Researcher: The target is a response regulator from Pedobacter, possibly just one domain of it. The site spans several helices and neighbouring loops.

Target sequence: MEKKILVIDDNADILELVTMILELDGFEVVSSKNGLETESLVAEHKPDAILLDVLLGNVDGRYLCHLVKSNSETSHIPVIMISASHAARSIQEGYCQPDDFVSKPFDIDDLVFRIRKLL

Starting nanobody, numbered sequentially along its chain: QVQLQESGGGSVQAGGSLKLSCAASGRSISTYAIGWFRQAPGQDREFVATIYADGYALYADSVKGRFTISRDNAKNTGYLQMNSLKPEDTAVYYCAAGNRYTNPFDENWDYWGQGTQVTVSS

The two are predicted to dock like this:
């Protein structure tokens, strides 16, 4: 059974790398560089987990996490937030609590392990 | 286009309260995030609070527990209730509006008001 992972990150290199690694590990991957598409992609693809960058240009991934977790149809989907930003960390208190939080740069094998742990 | 106009600023003694308003015109901002920023003389503009269209709100650590952001979409207006004011809250306060998912630390908000002065005396 192939699990579907949604990956939202505005860095094309990160999207390409993560997609390749997850596909090699047996996942189906849907990806987008555009945070504005996140709600529609979740509704369309019904992913088994979401990897979500905190900083998506002028879009806040933490608010997108809140939207996923506050919608009864999607609240069961694990969300892993990924961030290099200290400022994003400093306001995380009071935000949606994602299922996991990973700092950039990250170890690819560790990321796969974290995804598997939540599925 | 959206035009934002702040009001409700003024002078108050420490410990006092003020309520700022951010009236929008031109189009409805009901789907926008509304933000408040402030700038004291000689300082960088700093994030104060954001409220998203669904009412979810975020605050800077320096104002958490003292300030409350709110919105009234029927009046096309955002609000910032400021309680327990301190002299260090003295600044020009700016209202901003941005896309529904706006990153509060990204100062590239779509629309900005002209600012309203808040002065807190000891």
């Amino acid at each position: 059974m192939e699990k579907k992972i949604l990956v939202i990150d505005d860095n094309a290199d990160i999207l390409e790398l993560v997609t390749m690694i997850l596909e090699l590990d047996g996942f189906e991957v849907v990806s987008s560089k555009n945070g504005l598409e996140t709600e529609s992609l979740v509704a369309e693809h019904k992913p088994d987990a979401i990897l979500l960058d905190v900083l998506l240009g002028n879009v806040d991934g933490r608010y997108l996490c809140h939207l996923v977790k506050s919608n009864s149809e999607t609240s069961h989907i694990p969300v892993i937030m990924i961030s290099a930003s200290h400022a994003a960390r400093s306001i995380q208190e009071g935000y949606c609590q994602p299922d996991d939080f990973v700092s950039k740069p990250f170890d690819i094998d560790d990321l796969v392990f974290r995804i598997r742990k939540l599925l | 286009q959206v035009q934002l106009q702040e009001s409700g600023g003024g002078s108050v003694q420490a410990g006092g309260s003020l309520k700022l308003s951010c009236a929008a015109s031109g189009r409805s901002i009901s789907t926008y995030a509304i933000g408040w920023f402030r700038q004291a003389p000689g300082q960088d503009r700093e994030f104060v609070a954001t409220i998203y269209a669904d009412g979810y709100a975020l605050y800077a650590d320096s104002v958490k527990g003292r300030f409350t952001i709110s919105r009234d979409n029927a009046k096309n207006t955002g609000y910032l209730q400021m309680n327990s004011l301190k002299p260090e809250d003295t600044a020009v306060y700016y209202c901003a509006a941005g896309n529904r998912y706006t990153n509060p630390f990204d100062e590239n908000w779509d629309y900005w008001g002209q600012g309203t002065q808040v002065t807190v005396s000891s």

Modeller: Every structure and outcome here reflects a computed view of the interface, not an experiment. Each variant is compared with the template, the best design so far.

Researcher: The binder's Pro104, in CDR3, rests against the target's Asp60. Does changing proline 104 to arginine reduce affinity?

Modeller: No, predicted affinity seems steady, and the template stays. Arginine finds no lasting partner. The target's Asn58 loses contacts with the binder's Asn103 and Asp106 but gains one with Asn108.

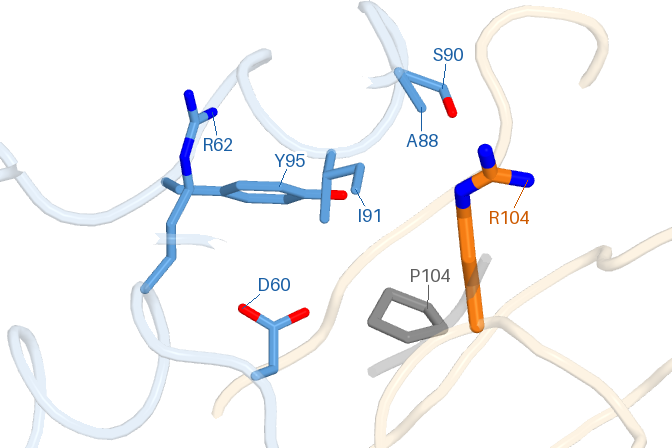
Proline 104 to arginine near Asp60 and Arg62, with the old side chain gray, the new one orange and target residues blue. Throughout, dashed lines are the polar contacts of just the one model drawn; the discussion ignores those that don't recur across predictions.

Researcher: In CDR2, Tyr52 lies against the target's Tyr63. Tell me whether tyrosine 52 to phenylalanine leaves binding better or worse.

Modeller: Far worse in the prediction, with no reliable placement of the binder. Only a hydroxyl is removed, so it may matter, though the contacts don't show why.

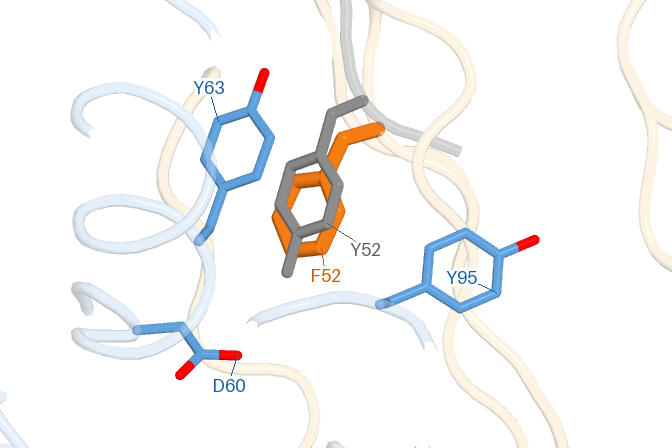
Tyrosine 52 to phenylalanine, with the target's Asp60, Tyr63 and Tyr95.

Researcher: The binder's Tyr56, also in CDR2, touches the target's Tyr63, His66 and Tyr95 and hydrogen-bonds to the backbone of Tyr95 and Cys96. Where does tyrosine 56 to serine stand, combined with proline 104 to lysine beside Asp60?

Modeller: Far behind the template in predicted binding, and its position is uncertain. Losing the ring is a plausible cause, but the two changes can't be separated.

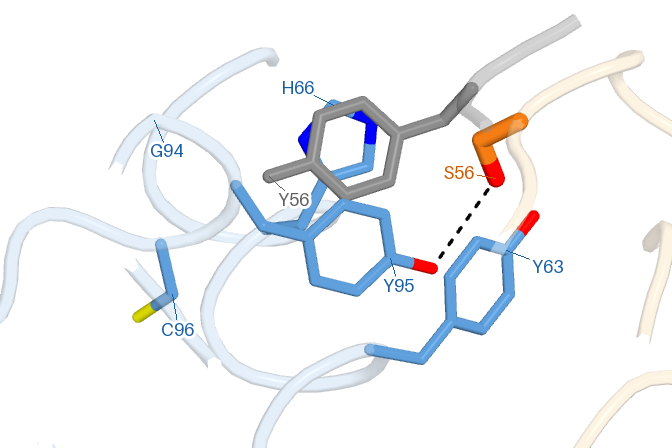
Tyrosine 56 to serine, with the target's Tyr63, His66 and Tyr95.

Researcher: CDR3's Asn103 lies along the target's Asn58, Val59 and Asp60, with a backbone hydrogen bond to Asn58. Does asparagine 103 to lysine enhance affinity?

Modeller: No, predicted affinity is diminished, and no clear arrangement emerges. A long, charged side chain may fit poorly so close to this target loop.

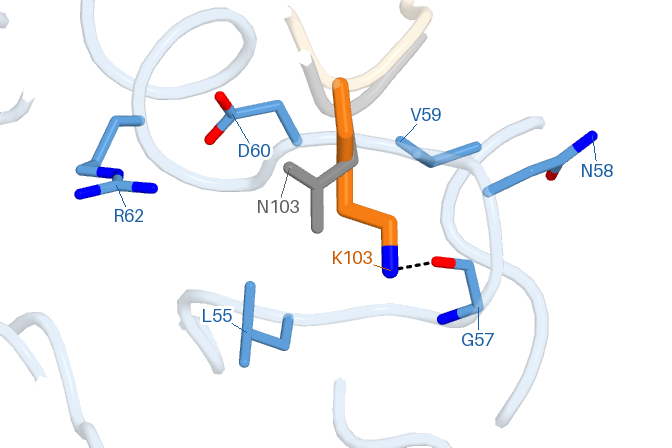
Asparagine 103 to lysine, with the target's Asn58, Val59 and Asp60.

Researcher: Further along CDR3, Phe105 meets the target's Ile91. Does phenylalanine 105 to leucine reduce affinity?

Modeller: No, it is expected to hold steady, so the template is unchanged. Leucine only grazes the target's Arg89, suggesting that the Ile91 contact contributes little.

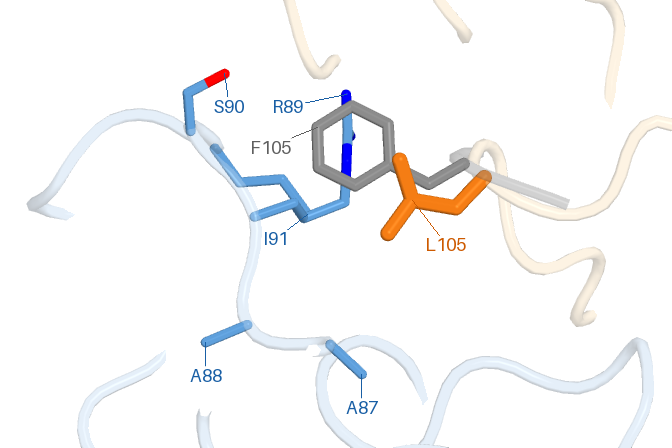
Phenylalanine 105 to leucine, with the target's Arg89 and Ile91.

Researcher: CDR3's Asn99 brushes the target's Leu36 and Asn58. Tyr101 nestles among Leu36, Val59, Tyr63, Leu64 and Leu67, hydrogen-bonding to Glu39 and, backbone to backbone, Asp60. Is binding better or worse with asparagine 99 to glutamine plus tyrosine 101 to valine?

Modeller: It is predicted to be much worse, with no dependable binding geometry. Valine probably can't fill that hydrophobic pocket, although glutamine may share the blame.

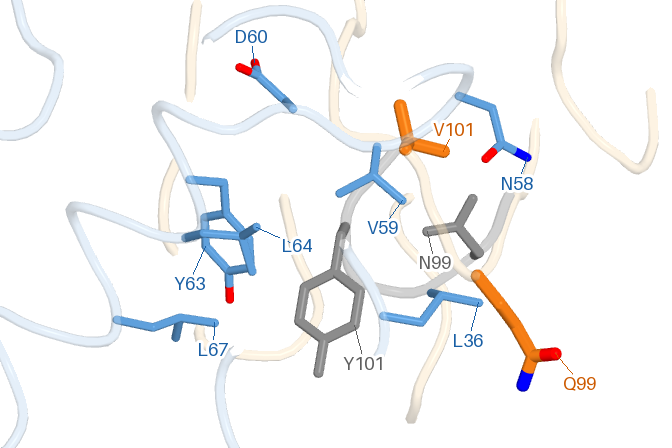
Tyrosine 101 to valine and asparagine 99 to glutamine, overlaid on the template's pose near Leu36, Val59 and Tyr63.

Researcher: Return to the binder's Tyr56, against Tyr63, His66 and Tyr95. Where does tyrosine 56 to glutamate stand?

Modeller: Behind the template in computed binding, without a trustworthy placement. A flexible carboxylate is probably a poor substitute for a ring on this aromatic patch.

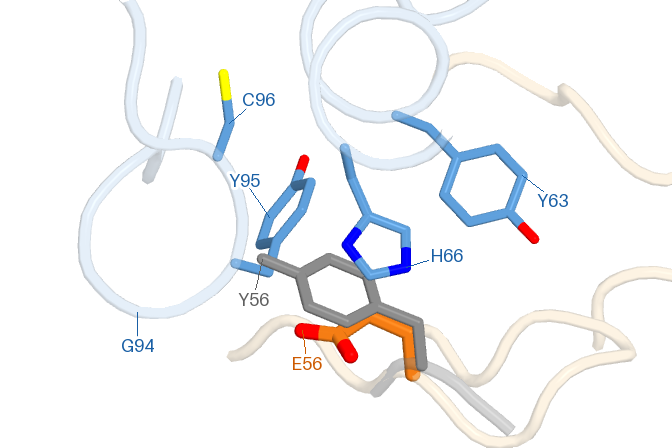
Tyrosine 56 to glutamate, with the target's Tyr63, His66 and Tyr95.

Researcher: CDR3's Asp106 touches the target's Asn58. Does aspartate 106 to asparagine enhance affinity?

Modeller: No, predicted affinity is comparable, and the change isn't kept. The new amide hydrogen-bonds to Asn58, so the negative charge seems dispensable.

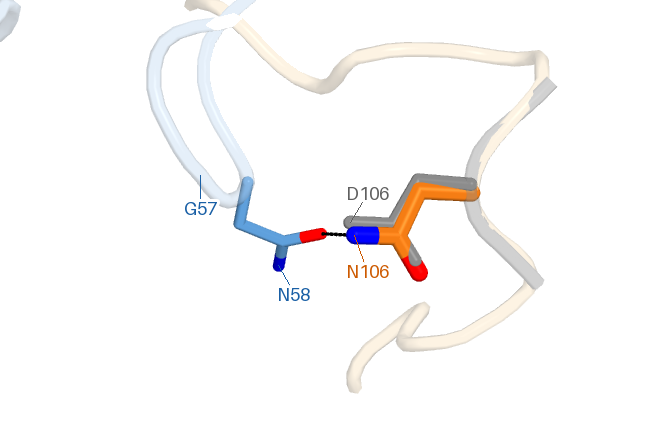
Aspartate 106 to asparagine, with the target's Gly57 and Asn58.

Researcher: Tyr56 has its ring contacts and bonds to the target's backbone, while Asn99 skims Leu36 and Asn58. Does tyrosine 56 to phenylalanine, with asparagine 99 to phenylalanine, reduce affinity?

Modeller: No, predicted affinity increases, and this becomes the template. Phe56 gives up the hydrogen bonds but contacts Arg62, Tyr63, His66, Tyr95 and Cys96. Phe99 settles against Leu36 and Asn58, and the binder's Leu58 reaches Arg62. Added nonpolar contact may explain the gain, but neither change can be credited alone.

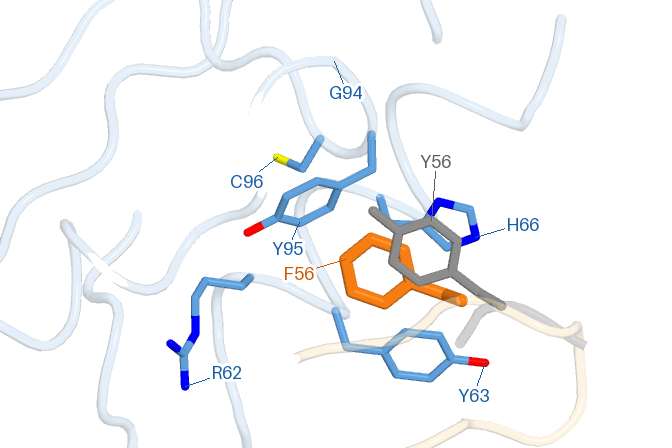
Tyrosine 56 to phenylalanine, with the target's Arg62, Tyr63, His66 and Tyr95.

Researcher: Phe56 now covers that patch, and Tyr101 occupies the pocket by Leu36. Is binding better or worse with phenylalanine 56 to leucine plus tyrosine 101 to arginine?

Modeller: Far worse, by prediction, and the complex is poorly defined. Two rings go at once, and arginine's charge would be costly to bury among leucines.

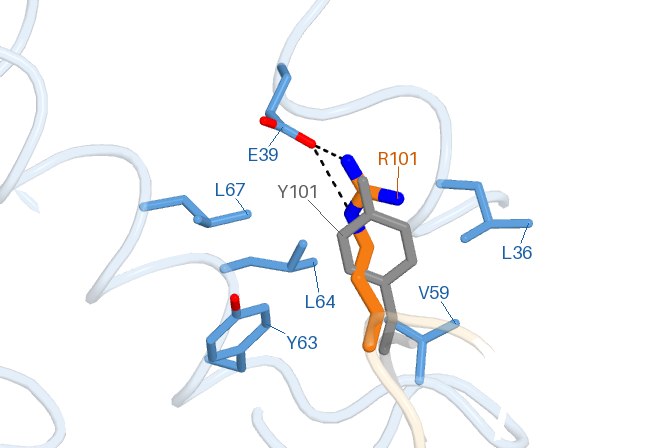
Tyrosine 101 to arginine, with the target's Leu36, Glu39, Leu64 and Leu67.

Researcher: With Tyr101 in its pocket, Asn103 follows the target's Asn58 to Asp60 and hydrogen-bonds to the backbone of Gly57 and Asn58. Where does tyrosine 101 to tryptophan with asparagine 103 to serine stand?

Modeller: Behind the template in predicted binding. Tryptophan keeps most pocket contacts but loses Leu64 and the Asp60 backbone bond, while serine touches only Val59. The binder's Asp54 also loses Tyr63, and Phe99 loses Leu36. The bulkier ring, the shorter serine or both may unsettle the fit.

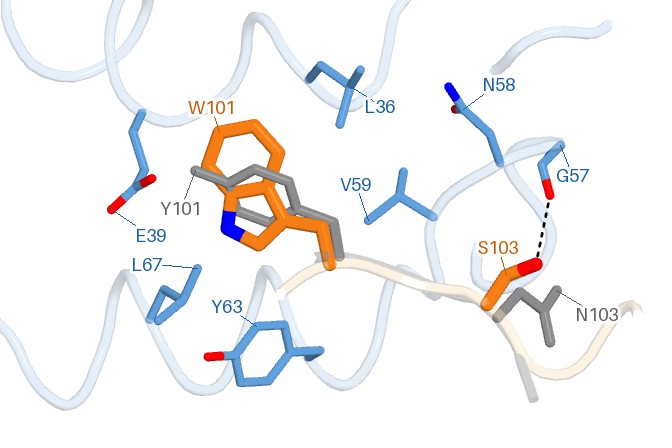
Tyrosine 101 to tryptophan and asparagine 103 to serine, with the target's Leu36, Asn58, Val59 and Tyr63.

Researcher: The binder's Tyr52 and Phe56 both lean on the target's Tyr63. Does tyrosine 52 to isoleucine with phenylalanine 56 to asparagine enhance affinity?

Modeller: No, predicted affinity is greatly diminished, and the docking is unresolved. Removing both rings probably leaves Tyr63 poorly covered.

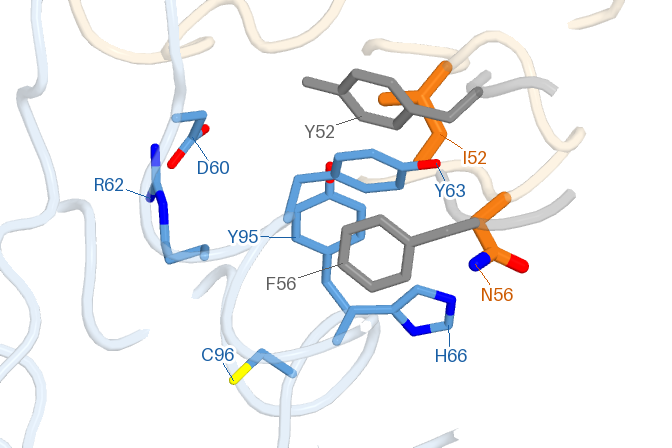
Tyrosine 52 to isoleucine and phenylalanine 56 to asparagine, with the target's Tyr63, His66 and Tyr95.

Researcher: Pro104 still sits against the target's Asp60. Does proline 104 to aspartate reduce affinity?

Modeller: No, predicted affinity rises sharply, making this the template. Asp104 forms a salt bridge with the target's Arg62, which apparently outweighs having Asp60's like charge nearby. Arginine at this position couldn't offer that pairing. The binder's framework Lys64 gains a hydrogen bond to Ile91's backbone, Asn108 replaces Asp106 against Asn58, and Phe56 leaves Arg62.

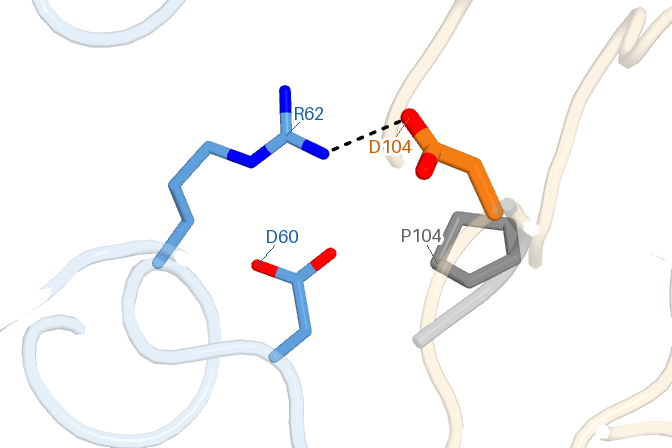
Proline 104 to aspartate, with the target's Asp60 and Arg62.

Researcher: Tyr52 rests on the target's Tyr63, which CDR3's Arg100 just grazes. Is binding better or worse with tyrosine 52 to aspartate plus arginine 100 to lysine?

Modeller: Much worse, as modelled, with no convincing orientation. Lysine preserves the charge, so I suspect the lost tyrosine, although this pair doesn't isolate it.

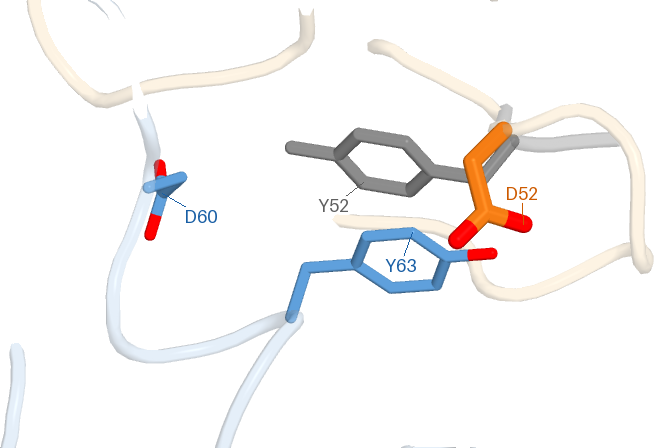
Tyrosine 52 to aspartate, overlaid on the template's pose near Asp60 and Tyr63.

Researcher: In CDR2, Phe56 contacts the target's Tyr63 and His66, and Tyr59 lightly touches Gln92. Where does phenylalanine 56 to leucine with tyrosine 59 to tryptophan stand?

Modeller: Far behind in predicted binding. Leucine touches Tyr63, His66 and Tyr95, and Trp59 meets Gln92 and forms a backbone bond with Ser90. Other contacts shift: Asp104 gains a salt bridge with Arg89, while the binder's Leu58 loses Arg62 and Lys64 loses its Ile91 bond. With so many gains, the contacts don't readily explain the drop.

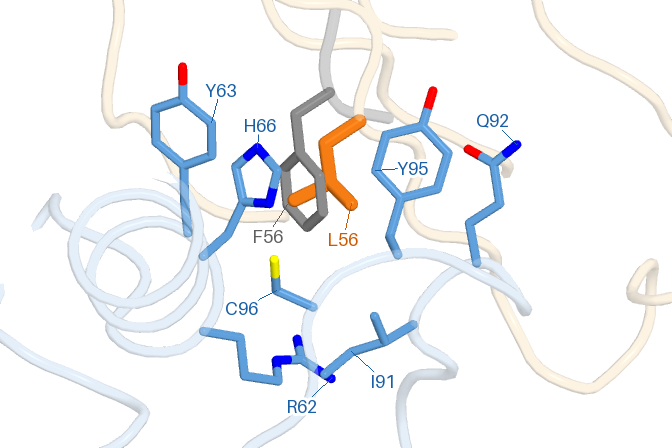
Phenylalanine 56 to leucine, with the target's Tyr63, His66 and Tyr95.

Researcher: Neither Tyr32 in CDR1 nor Ala57 in CDR2 has a lasting target contact. Does tyrosine 32 to asparagine with alanine 57 to threonine enhance affinity?

Modeller: Yes, predicted affinity is enhanced, and both changes are kept. Neither new residue holds a steady contact, and Lys64's bond to Ile91 is absent. An effect on loop shape is possible, but the contacts offer no explanation.

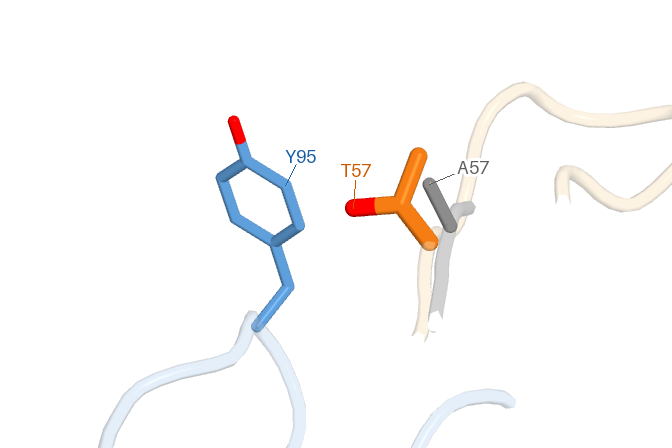
Alanine 57 to threonine, with the target's Tyr95.

Researcher: Which design is best overall?

Modeller: That one, carrying Asn32, Phe56, Thr57, Phe99 and Asp104. It has a confidently modelled interface and is predicted to bind far better than the start.

Final sequence: QVQLQESGGGSVQAGGSLKLSCAASGRSISTNAIGWFRQAPGQDREFVATIYADGFTLYADSVKGRFTISRDNAKNTGYLQMNSLKPEDTAVYYCAAGFRYTNDFDENWDYWGQGTQVTVSS

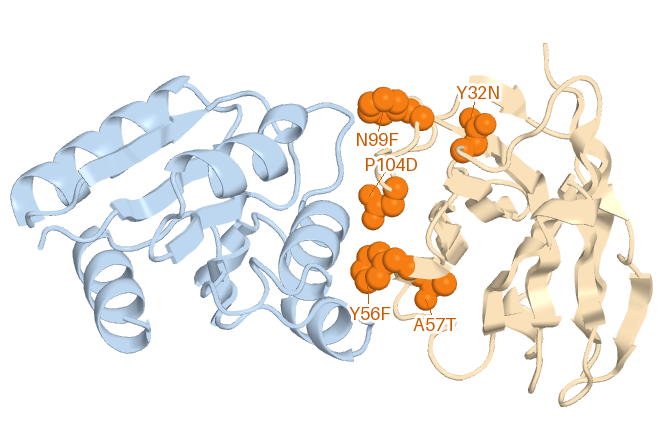
The final complex, with the target pale blue, the binder pale orange and side chains that differ from the start as orange spheres.

Researcher: What does this target want from a binder?

Modeller: The predictions favor aromatic rings around the target's Tyr63: tyrosine at binder position 52, phenylalanine or tyrosine at 56, and tyrosine at 101, filling the pocket of Leu36, Val59, Leu64 and Leu67. Phe99 adds packing beside Leu36, though its benefit isn't isolated.

Polar residues complete the interface. The binder's Asp54 hydrogen-bonds to Tyr63 and His66, Asn103 follows the loop from Gly57 to Asp60, and Lys64 pairs with Glu93. The clearest single gain comes from aspartate at 104, facing Arg62. Positions 105 and 106 tolerate conservative changes.

The predictions argue against removing Tyr52's hydroxyl, putting glutamate at 56 or putting lysine at 103. Variants that lose the ring at 56 or replace Tyr101 all fare worse, though mostly with a second change present.